# Mutating an antibody Fv against a Duganella DUF3006 protein

The target, a DUF3006 domain-containing protein from Duganella: MKMTIVTDDQGEILGAIPGDTVPEHVILKEFQSHVVDVADDTGAITDGEQLKKRLQEALQAQHGKQ

The starting Fv: VH: EVQLVQSGAEVKKPGASVKVSCKASGYTFLLYLIHWVRQAPGQGLEWIGGIFPTYGKAFYRRKFQGRVTMTADTSTSTVYMELSSLRSEDTAVYYCARVDENRLTVFAYWGQGTLVTVSS VL: DVQVTQSPSSLSASVGDRVTITCRSSQSLTDDDGINYLSWYLHKPGKAPQLLIYEASNRASGVPDRFSGSGSGTDFTLTISSLQPEDFATYYCQQSYSDPLTFGQGTKVEIK

Predicted complex (target, then binder):
């Protein structure tokens, strides 16, 4: 599934939302967004640590695609 | 179905603090921002700030910076807004709101509101 | 701060009338991709606000076809094509282009 990871300008993850259509300037222009691929069950995760790990891995995998 | 249920009305004296809860259900709590908006009597809507529940990261309108704290409890799917150093002008109905799909600032679902009254 | 100003502040209309409310922003709310960061809400006394329109022209889920939005840049319009008794409410525009998020002062629509 597609997910949008939101980061600050330092690259720190602030959160994530489902989907691949991302308003890149949504709240504050200093936020950034990254559309990533995650496992299809990611939207059903209720364990905060498991979700965080998936998001970090997905963001790192995106950067590795260069 | 998406529901946001807020804590009950509060009466406070100037200088006190208030903590309003907003319990979410019917969706994946960690994946959607929650914002807070208030309406003072006879006034329009005023945005206070929001929180990303994923990591508990909050952001606040500058005028509330230093007086407001937003937190999230993932084990109960609840967000909290605490406003300190209350003044009479903080009397308002306080709403939590969840964002729409694929949006960060479009308020698709709203709690029922919590009246906070600040009086001597 | 980006200011959004609604016109009129209030109006009275009959069931079946076409109603138009305008929202003017102190800055453009349109980004380089043509997305308009303006939403419209309906608010009835004792109830929570209800999203009607997002991105100036997209109707939110469950919102009747009589509600439509238009505009770009600094000028935006909410139109109710045929006013119904349940449309008695105060309407707010909201910009989300710039921090802080700001709402218009509201337009109260009264049924005659």
């Amino acid at each position: 599934m597609k997910m949008t990871i939101v980061t600050d300008d330092q690259g720190e993850i602030l959160g994530a939302i489902p989907g691949d259509t991302v308003p890149e300037h949504v709240i504050l222009k200093e936020f950034q967004s990254h559309v990533v691929d995650v496992a299809d069950d990611t939207g059903a995760i209720t364990d905060g640590e498991q979700l965080k790990k998936r998001l970090q891995e997905a963001l790192q995998a995106q950067h590795g695609k260069q | 179905e998406v529901q946001l249920v807020q804590s009950g009305a509060e009466v406070k004296k100037p200088g006190a603090s208030v903590k309003v809860s907003c319990k979410a259900s019917g969706y994946t709590f960690l994946l959607y921002l929650i914002h807070w908006v208030r309406q003072a009597p006879g006034q329009g809507l005023e945005w206070i700030g929001g929180i990303f529940p994923t990591y508990g990261k909050a952001f606040y309108r500058r005028k509330f910076q230093g007086r407001v704290t937003m937190t999230a409890d993932t084990s109960t799917s609840t967000v909290y807004m605490e406003l300190s150093s209350l003044r009479s002008e903080d009397t308002a109905v306080y709403y939590c709101a969840r964002v729409d799909e694929n949006r960060l600032t479009v308020f698709a679902y709203w709690g029922q509101g919590t009246l906070v009254t600040v009086s001597s | 701060d980006v200011q959004v100003t609604q016109s009129p502040s209030s109006l009275s209309a009959s069931v079946g009338d076409r109603v138009t409310i305008t929202c003017r922003s102190s800055q453009s709310l349109t980004d380089d991709d043509g997305i308009n960061y303006l939403s419209w809400y309906l608010h009835k006394p004792g109830k929570a606000p209800q999203l009607l329109i997002y991105e100036a022209s997209n109707r939110a889920s469950g919102v009747p076809d009589r509600f439509s939005g238009s505009g770009s840049g600094t000028d935006f319009t909410l139109t109710i094509s045929s006013l119904q008794p349940e449309d008695f409410a105060t309407y707010y525009c909201q910009q989300s282009y710039s921090d802080p998020l700001t709402f218009g002062q509201g337009t109260k629509v009264e049924i005659k």

In the starting complex, heavy CDR1 and CDR2 lie against target strand residues, including L14, G15 and P18, and the helical residues G43 and L51. Heavy CDR3 and the light chain meet a target loop around P23 to I27. Numbering is sequential along each chain.

Every structure and binding outcome here is computed, and none has been measured. Each trial is compared with the reference, the best design up to that point.

## Trial 1: heavy L to E at position 30, heavy N to Y at position 102

This pair weakens predicted affinity. In the reference, heavy L30 rests on target L51, and heavy N102 grazes target P18 to T21. The variant cannot be placed reliably, so its contacts are unknown. A charge beside a leucine or a ring crowding the loop could each be responsible.

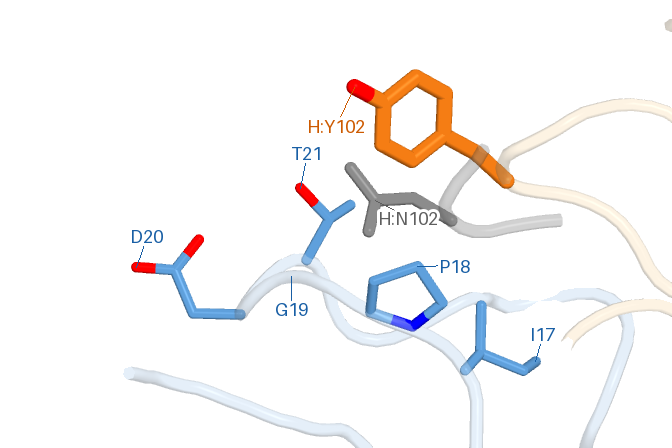
Heavy N to Y at position 102 near target I17 to T21, with the old side chain gray, the new one orange and the target blue. The close-ups each come from a single predicted structure, whose polar contacts are dashed; the text counts only contacts that most of the models share.

## Trial 2: heavy F to Q at position 52, heavy T to W at position 54

There is reason to expect much weaker binding from these mutations. Heavy F52 covers target V6, L14 and G15, and heavy T54 also meets G15. Again there is no trustworthy model of the new complex. Glutamine is plausibly a poor substitute for a ring on this hydrophobic patch, but the trial does not separate the two changes.

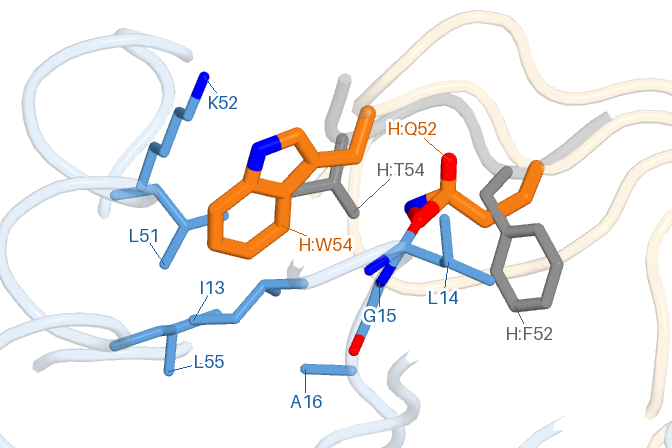
Heavy F to Q at position 52 and T to W at position 54, with target I13 to A16, L51, K52 and L55.

## Trial 3: heavy L to I at position 30, light Y to A at position 97

If these two are introduced, predicted binding stays about the same. Heavy I30 keeps the leucine's contact with target L51, as one might expect of an isomer. Light A97 gives up the tyrosine's packing against target H25 and only brushes V26, which suggests that the ring contributes little here.

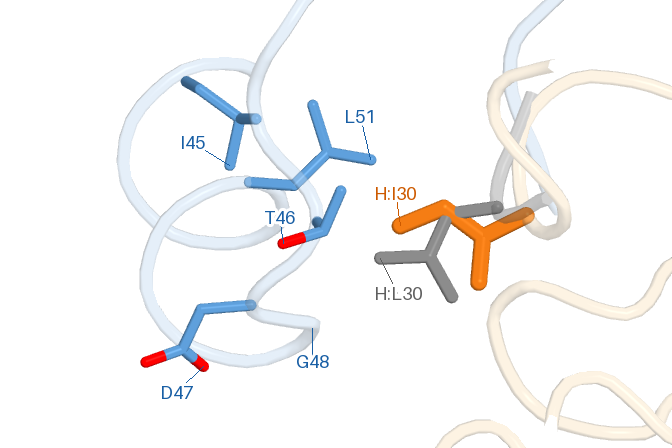
Heavy L to I at position 30, with target I45 to G48 and L51.

## Trial 4: heavy T to W at position 54, light D to Y at position 31

The modelled interaction is essentially unaffected. Where heavy T54 meets target G15, the tryptophan reaches I13, L51, K52 and L55. Light Y31 sits against target H25, as the aspartate does. Heavy L31 gains target A16 and light Y97 gains a hydrogen bond to target H25, while heavy F52 loses target G15. The added contacts bring no clear return, and the starting design remains the reference.

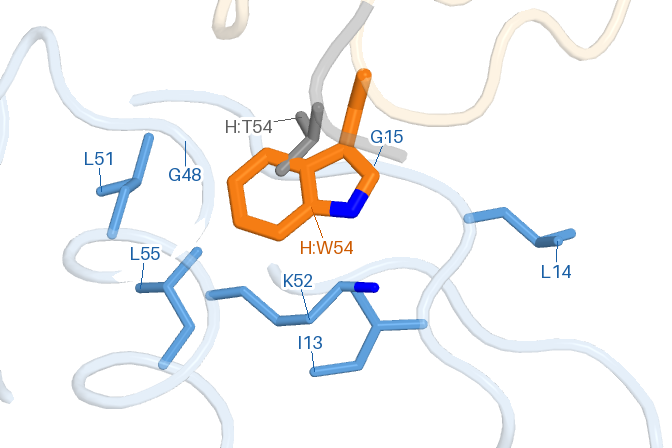
Heavy T to W at position 54, with target I13 to G15, L51, K52 and L55.

## Trial 5: heavy Y to S at position 55

This mutation improves predicted affinity. Heavy Y55 lies across target I13, L14 and K52. Serine keeps only L14, but makes two hydrogen bonds to its backbone, one from the main chain and one from the hydroxyl. The smaller residue probably lets CDR2 pair with the edge of the target strand. Elsewhere, heavy R103 picks up target P23 and heavy F52 loses target G15. This variant becomes the reference.

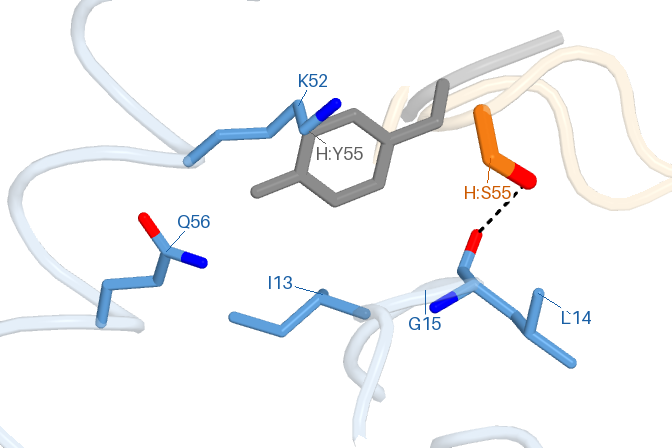
Heavy Y to S at position 55, with target I13 to G15, K52 and Q56.

## Trial 6: heavy L to V at position 33

We can expect binding to be neither stronger nor weaker. Neither leucine nor valine holds a steady target contact in this comparison, so the conservative trim seems to have little to act on. The reference keeps heavy L33.

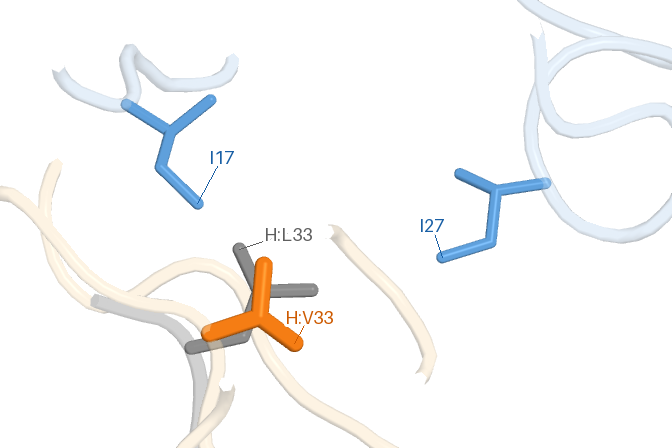
Heavy L to V at position 33, with target I17 and I27.

## Trial 7: heavy T to F at position 54, light Y to I at position 37

With these mutations, the computed verdict is an improvement. Heavy T54 touches target G15 and K52, and phenylalanine adds I13, L14, L51 and L55, bridging strand and helix. Light Y37 lies against target P23, E24 and H25, which isoleucine hardly reaches.

Heavy K57 also gains target F31 and heavy T105 hydrogen-bonds to target H25, although light D31 comes close to the like charge of target E24. The hydrophobic bridge is an attractive explanation, but tryptophan makes similar contacts in trial 4 without a gain, so the light-chain change may matter too. Both mutations are carried forward.

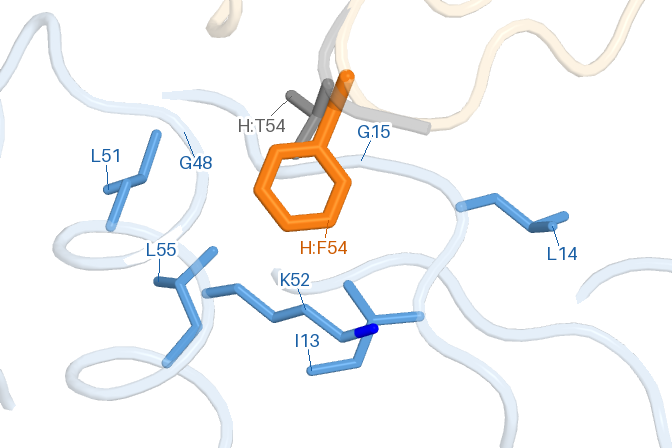
Heavy T to F at position 54, with target I13 to G15, L51, K52 and L55.

## Trial 8: light S to I at position 98

The predicted interaction is about unchanged. Serine and isoleucine both merely skim target V26, so the extra hydrophobic surface finds little use. The bond from heavy T105 to target H25 disappears, as does a close approach between light D32 and target E24, and these effects may offset each other. The mutation is not kept.

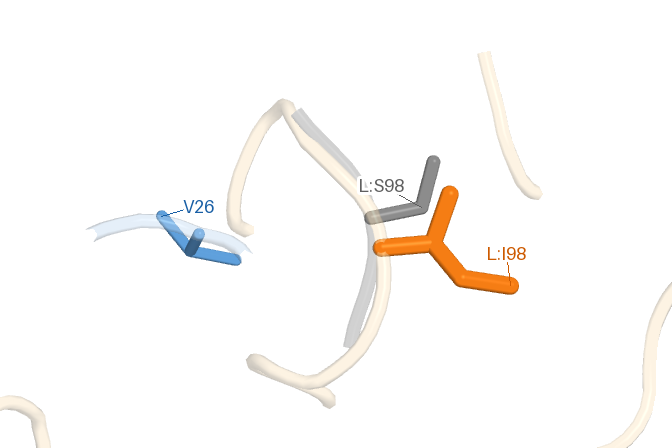
Light S to I at position 98, with target V26.

## Trial 9: heavy L to R at position 31, light D to N at position 31

Together these lower predicted affinity. Heavy L31 nestles among target M3, A16, P18, G43 and L51. Arginine retains P18 and G43 and hydrogen-bonds to the backbone of target T42 and G43, but abandons the other three. Light N31 removes a negative charge beside target E24 and is left with only glancing contacts. That relief ought to help, so the lost hydrophobic packing is the likelier cost. The reference stands.

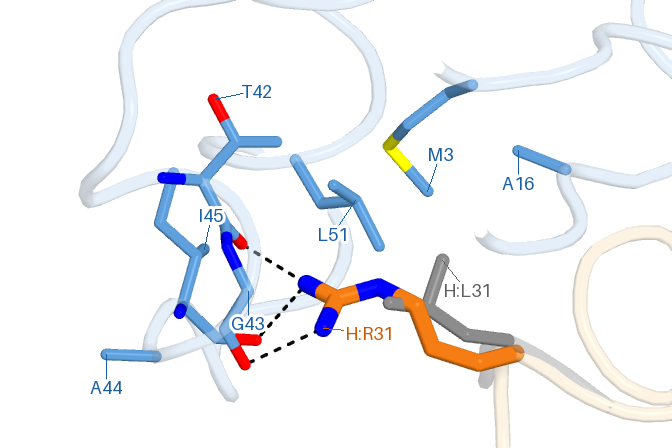
Heavy L to R at position 31, with target M3, A16, T42 to I45 and L51.

## Trial 10: heavy F to L at position 54, heavy R to H at position 103

There are grounds to expect stronger binding from this pair. Heavy L54 keeps only target G15 from the phenylalanine's broad footprint. Heavy H103 exchanges the arginine's packing against target P23 for a hydrogen bond to E24.

Around them, heavy Y32 gains a main-chain hydrogen bond with target A16 and contact with I17, and heavy N102 bonds to the backbone of target D20. Light D31 and D32 no longer sit close to target E24, though heavy T105 loses its bond to target H25. Better overall seating may outweigh the lost packing, but neither mutation can be credited alone. Both enter the reference.

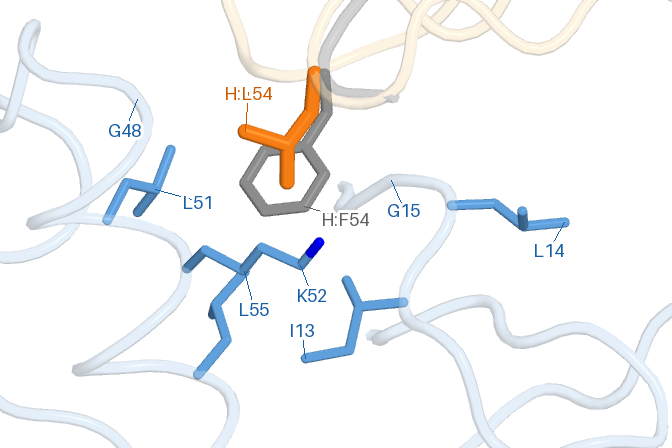
Heavy F to L at position 54, with target I13 to G15, G48, L51, K52 and L55.

## Trial 11: heavy L to T at position 30

If threonine goes in here, predicted binding is impaired. Heavy L30 rests against target L51, whereas the shorter, more polar side chain only grazes A16, I45 and L51. Heavy L54 gains target G48, but heavy Y32 loses its bond to target A16, heavy F52 loses target G15, and heavy L104 loses target I27. The leucine appears to help seat all three heavy loops, and it stays.

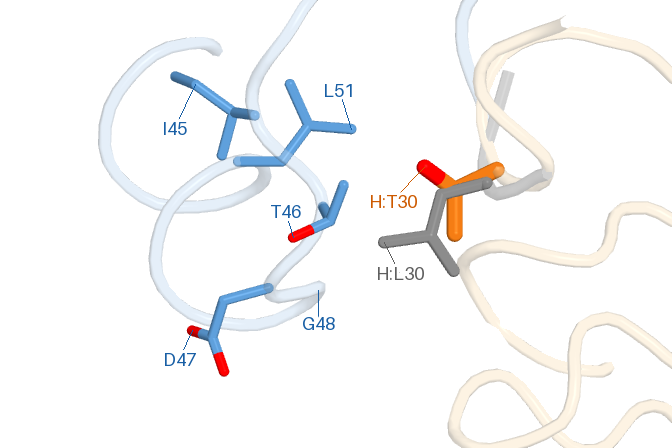
Heavy L to T at position 30, with target I45 to G48 and L51.

## Trial 12: heavy F to H at position 52, light S to Y at position 98

The modelled interaction suffers. Heavy H52 still meets target V6, L14 and G15 but lacks the phenylalanine's contact with F31, and the bond between heavy Y32 and target A16 goes. Light Y98, like serine, scarcely reaches target V26. Taken with trial 2, this suggests that heavy position 52 prefers a nonpolar ring, although neither trial isolates it. Neither mutation is kept.

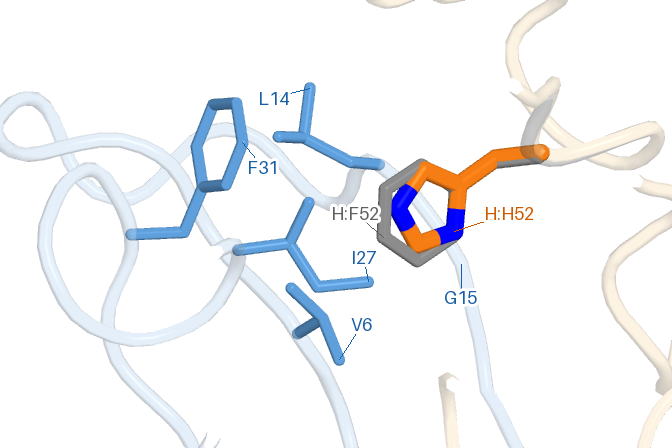
Heavy F to H at position 52, with target V6, L14, G15, I27 and F31.

## Trial 13: heavy F to G at position 59, light L to R at position 101

These mutations greatly weaken predicted affinity. Heavy F59 and light L101 cover adjacent hydrophobic target residues, I27 and V26 respectively. Glycine leaves only a faint contact with target L28, and arginine hardly engages V26. The Fv shifts, and heavy N102 loses its hold on target P18, G19 and D20. Uncovering the hydrophobic pair probably unseats the binder, and the reference is retained.

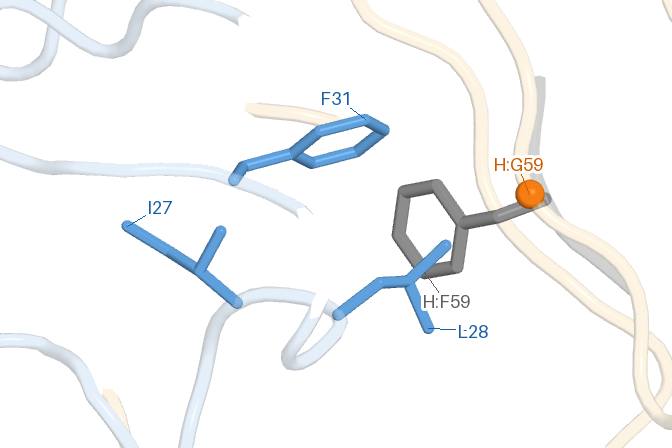
Heavy F to G at position 59, with target I27, L28 and F31.

## Trial 14: heavy S to P at position 55, light S to G at position 96

We should expect far weaker binding here. Heavy P55 still touches target L14, but proline has neither an amide hydrogen nor a hydroxyl, and both of the serine's hydrogen bonds vanish. Heavy Y32 also loses target A16 and I17. Light position 96 is marginal before and after, skimming target E24 to V26 as serine and H25 as glycine. Broken strand pairing is therefore the more plausible cause. Both mutations are dropped.

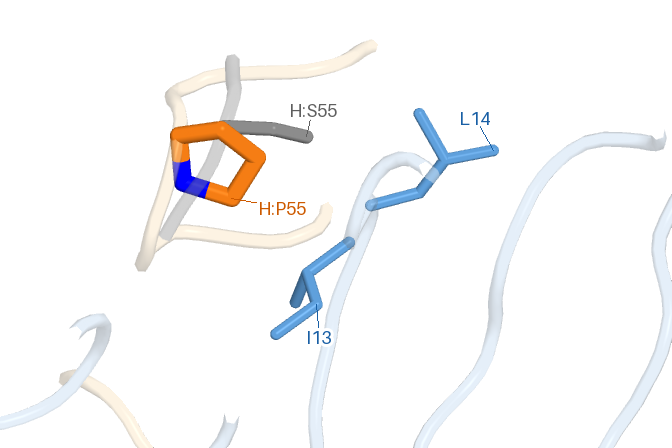
Heavy S to P at position 55, with target I13 and L14.

## Trial 15: heavy L to N at position 104, light Y to I at position 97

With this pair, the computed verdict is a large impairment. Heavy L104 sits among target I17, T21, I27 and L28, with its backbone bonded to E24. Asparagine is similar in size but polar, and makes only slight contacts. Light I97 loses the tyrosine's contact with target H25, and the main-chain bonds from heavy Y32 and N102 to target A16 and P18 break. Since trial 3 tolerates removal of the light-chain ring, heavy L104 is probably the important loss. The reference does not change.

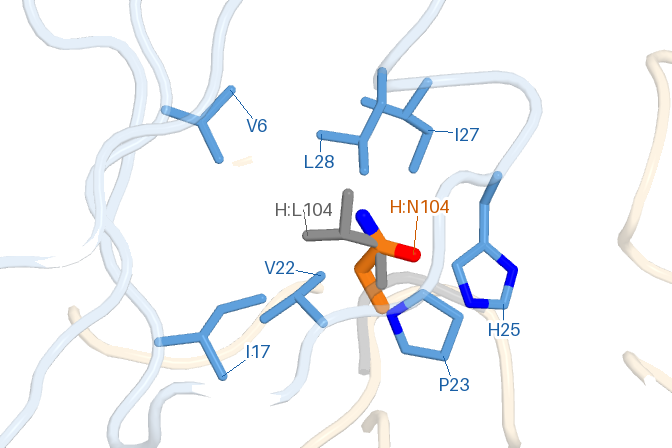
Heavy L to N at position 104, with target V6, I17, V22, P23, H25, I27 and L28.

## The resulting design

The best design overall is the trial 10 variant: VH: EVQLVQSGAEVKKPGASVKVSCKASGYTFLLYLIHWVRQAPGQGLEWIGGIFPLSGKAFYRRKFQGRVTMTADTSTSTVYMELSSLRSEDTAVYYCARVDENHLTVFAYWGQGTLVTVSS VL: DVQVTQSPSSLSASVGDRVTITCRSSQSLTDDDGINILSWYLHKPGKAPQLLIYEASNRASGVPDRFSGSGSGTDFTLTISSLQPEDFATYYCQQSYSDPLTFGQGTKVEIK

It is predicted to bind far better than the start. Its heavy chain carries T to L at position 54, Y to S at position 55 and R to H at position 103, and its light chain carries Y to I at position 37.

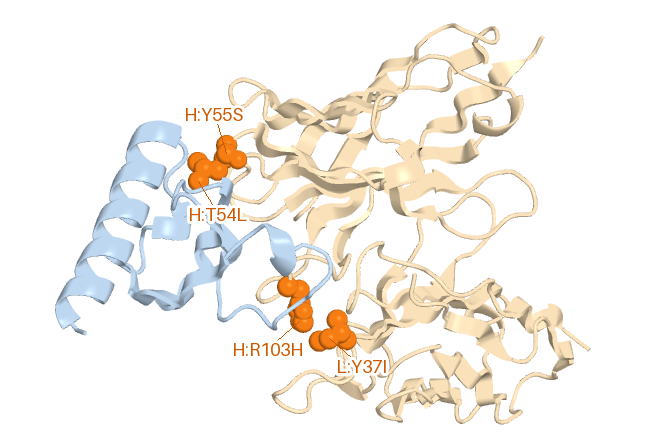
The whole final complex, with the target pale blue, the binder pale orange and side chains that differ from the start as orange spheres.

## What this target wants from a binder

The predictions favor an interface carried mainly by hydrophobic heavy-chain residues. They prefer leucine or isoleucine at heavy 30 against target L51, and leucine at heavy 31 against target M3, A16 and P18. Phenylalanine suits heavy 52 and 59, leucine at heavy 104 fits against target I17, I27 and L28, and light L101 covers target V26. Most of these preferences are inferred from paired mutations.

Around that packing, the models favor hydrogen bonds to the target backbone: heavy S55 to L14, heavy Y32 to A16, and heavy N102 to P18, D20 and V22. Target E24 appears better served by a hydrogen-bond partner such as heavy H103 than by nearby aspartates. Heavy 54 accepts several sizes, and light 97 and 98 seem to contribute little.

The predictions argue against polar or charged residues at the hydrophobic anchors, glycine at heavy 59, and proline or tyrosine in place of serine at heavy 55. They favor side chains that cover the hydrophobic patches while leaving the two backbones room to pair.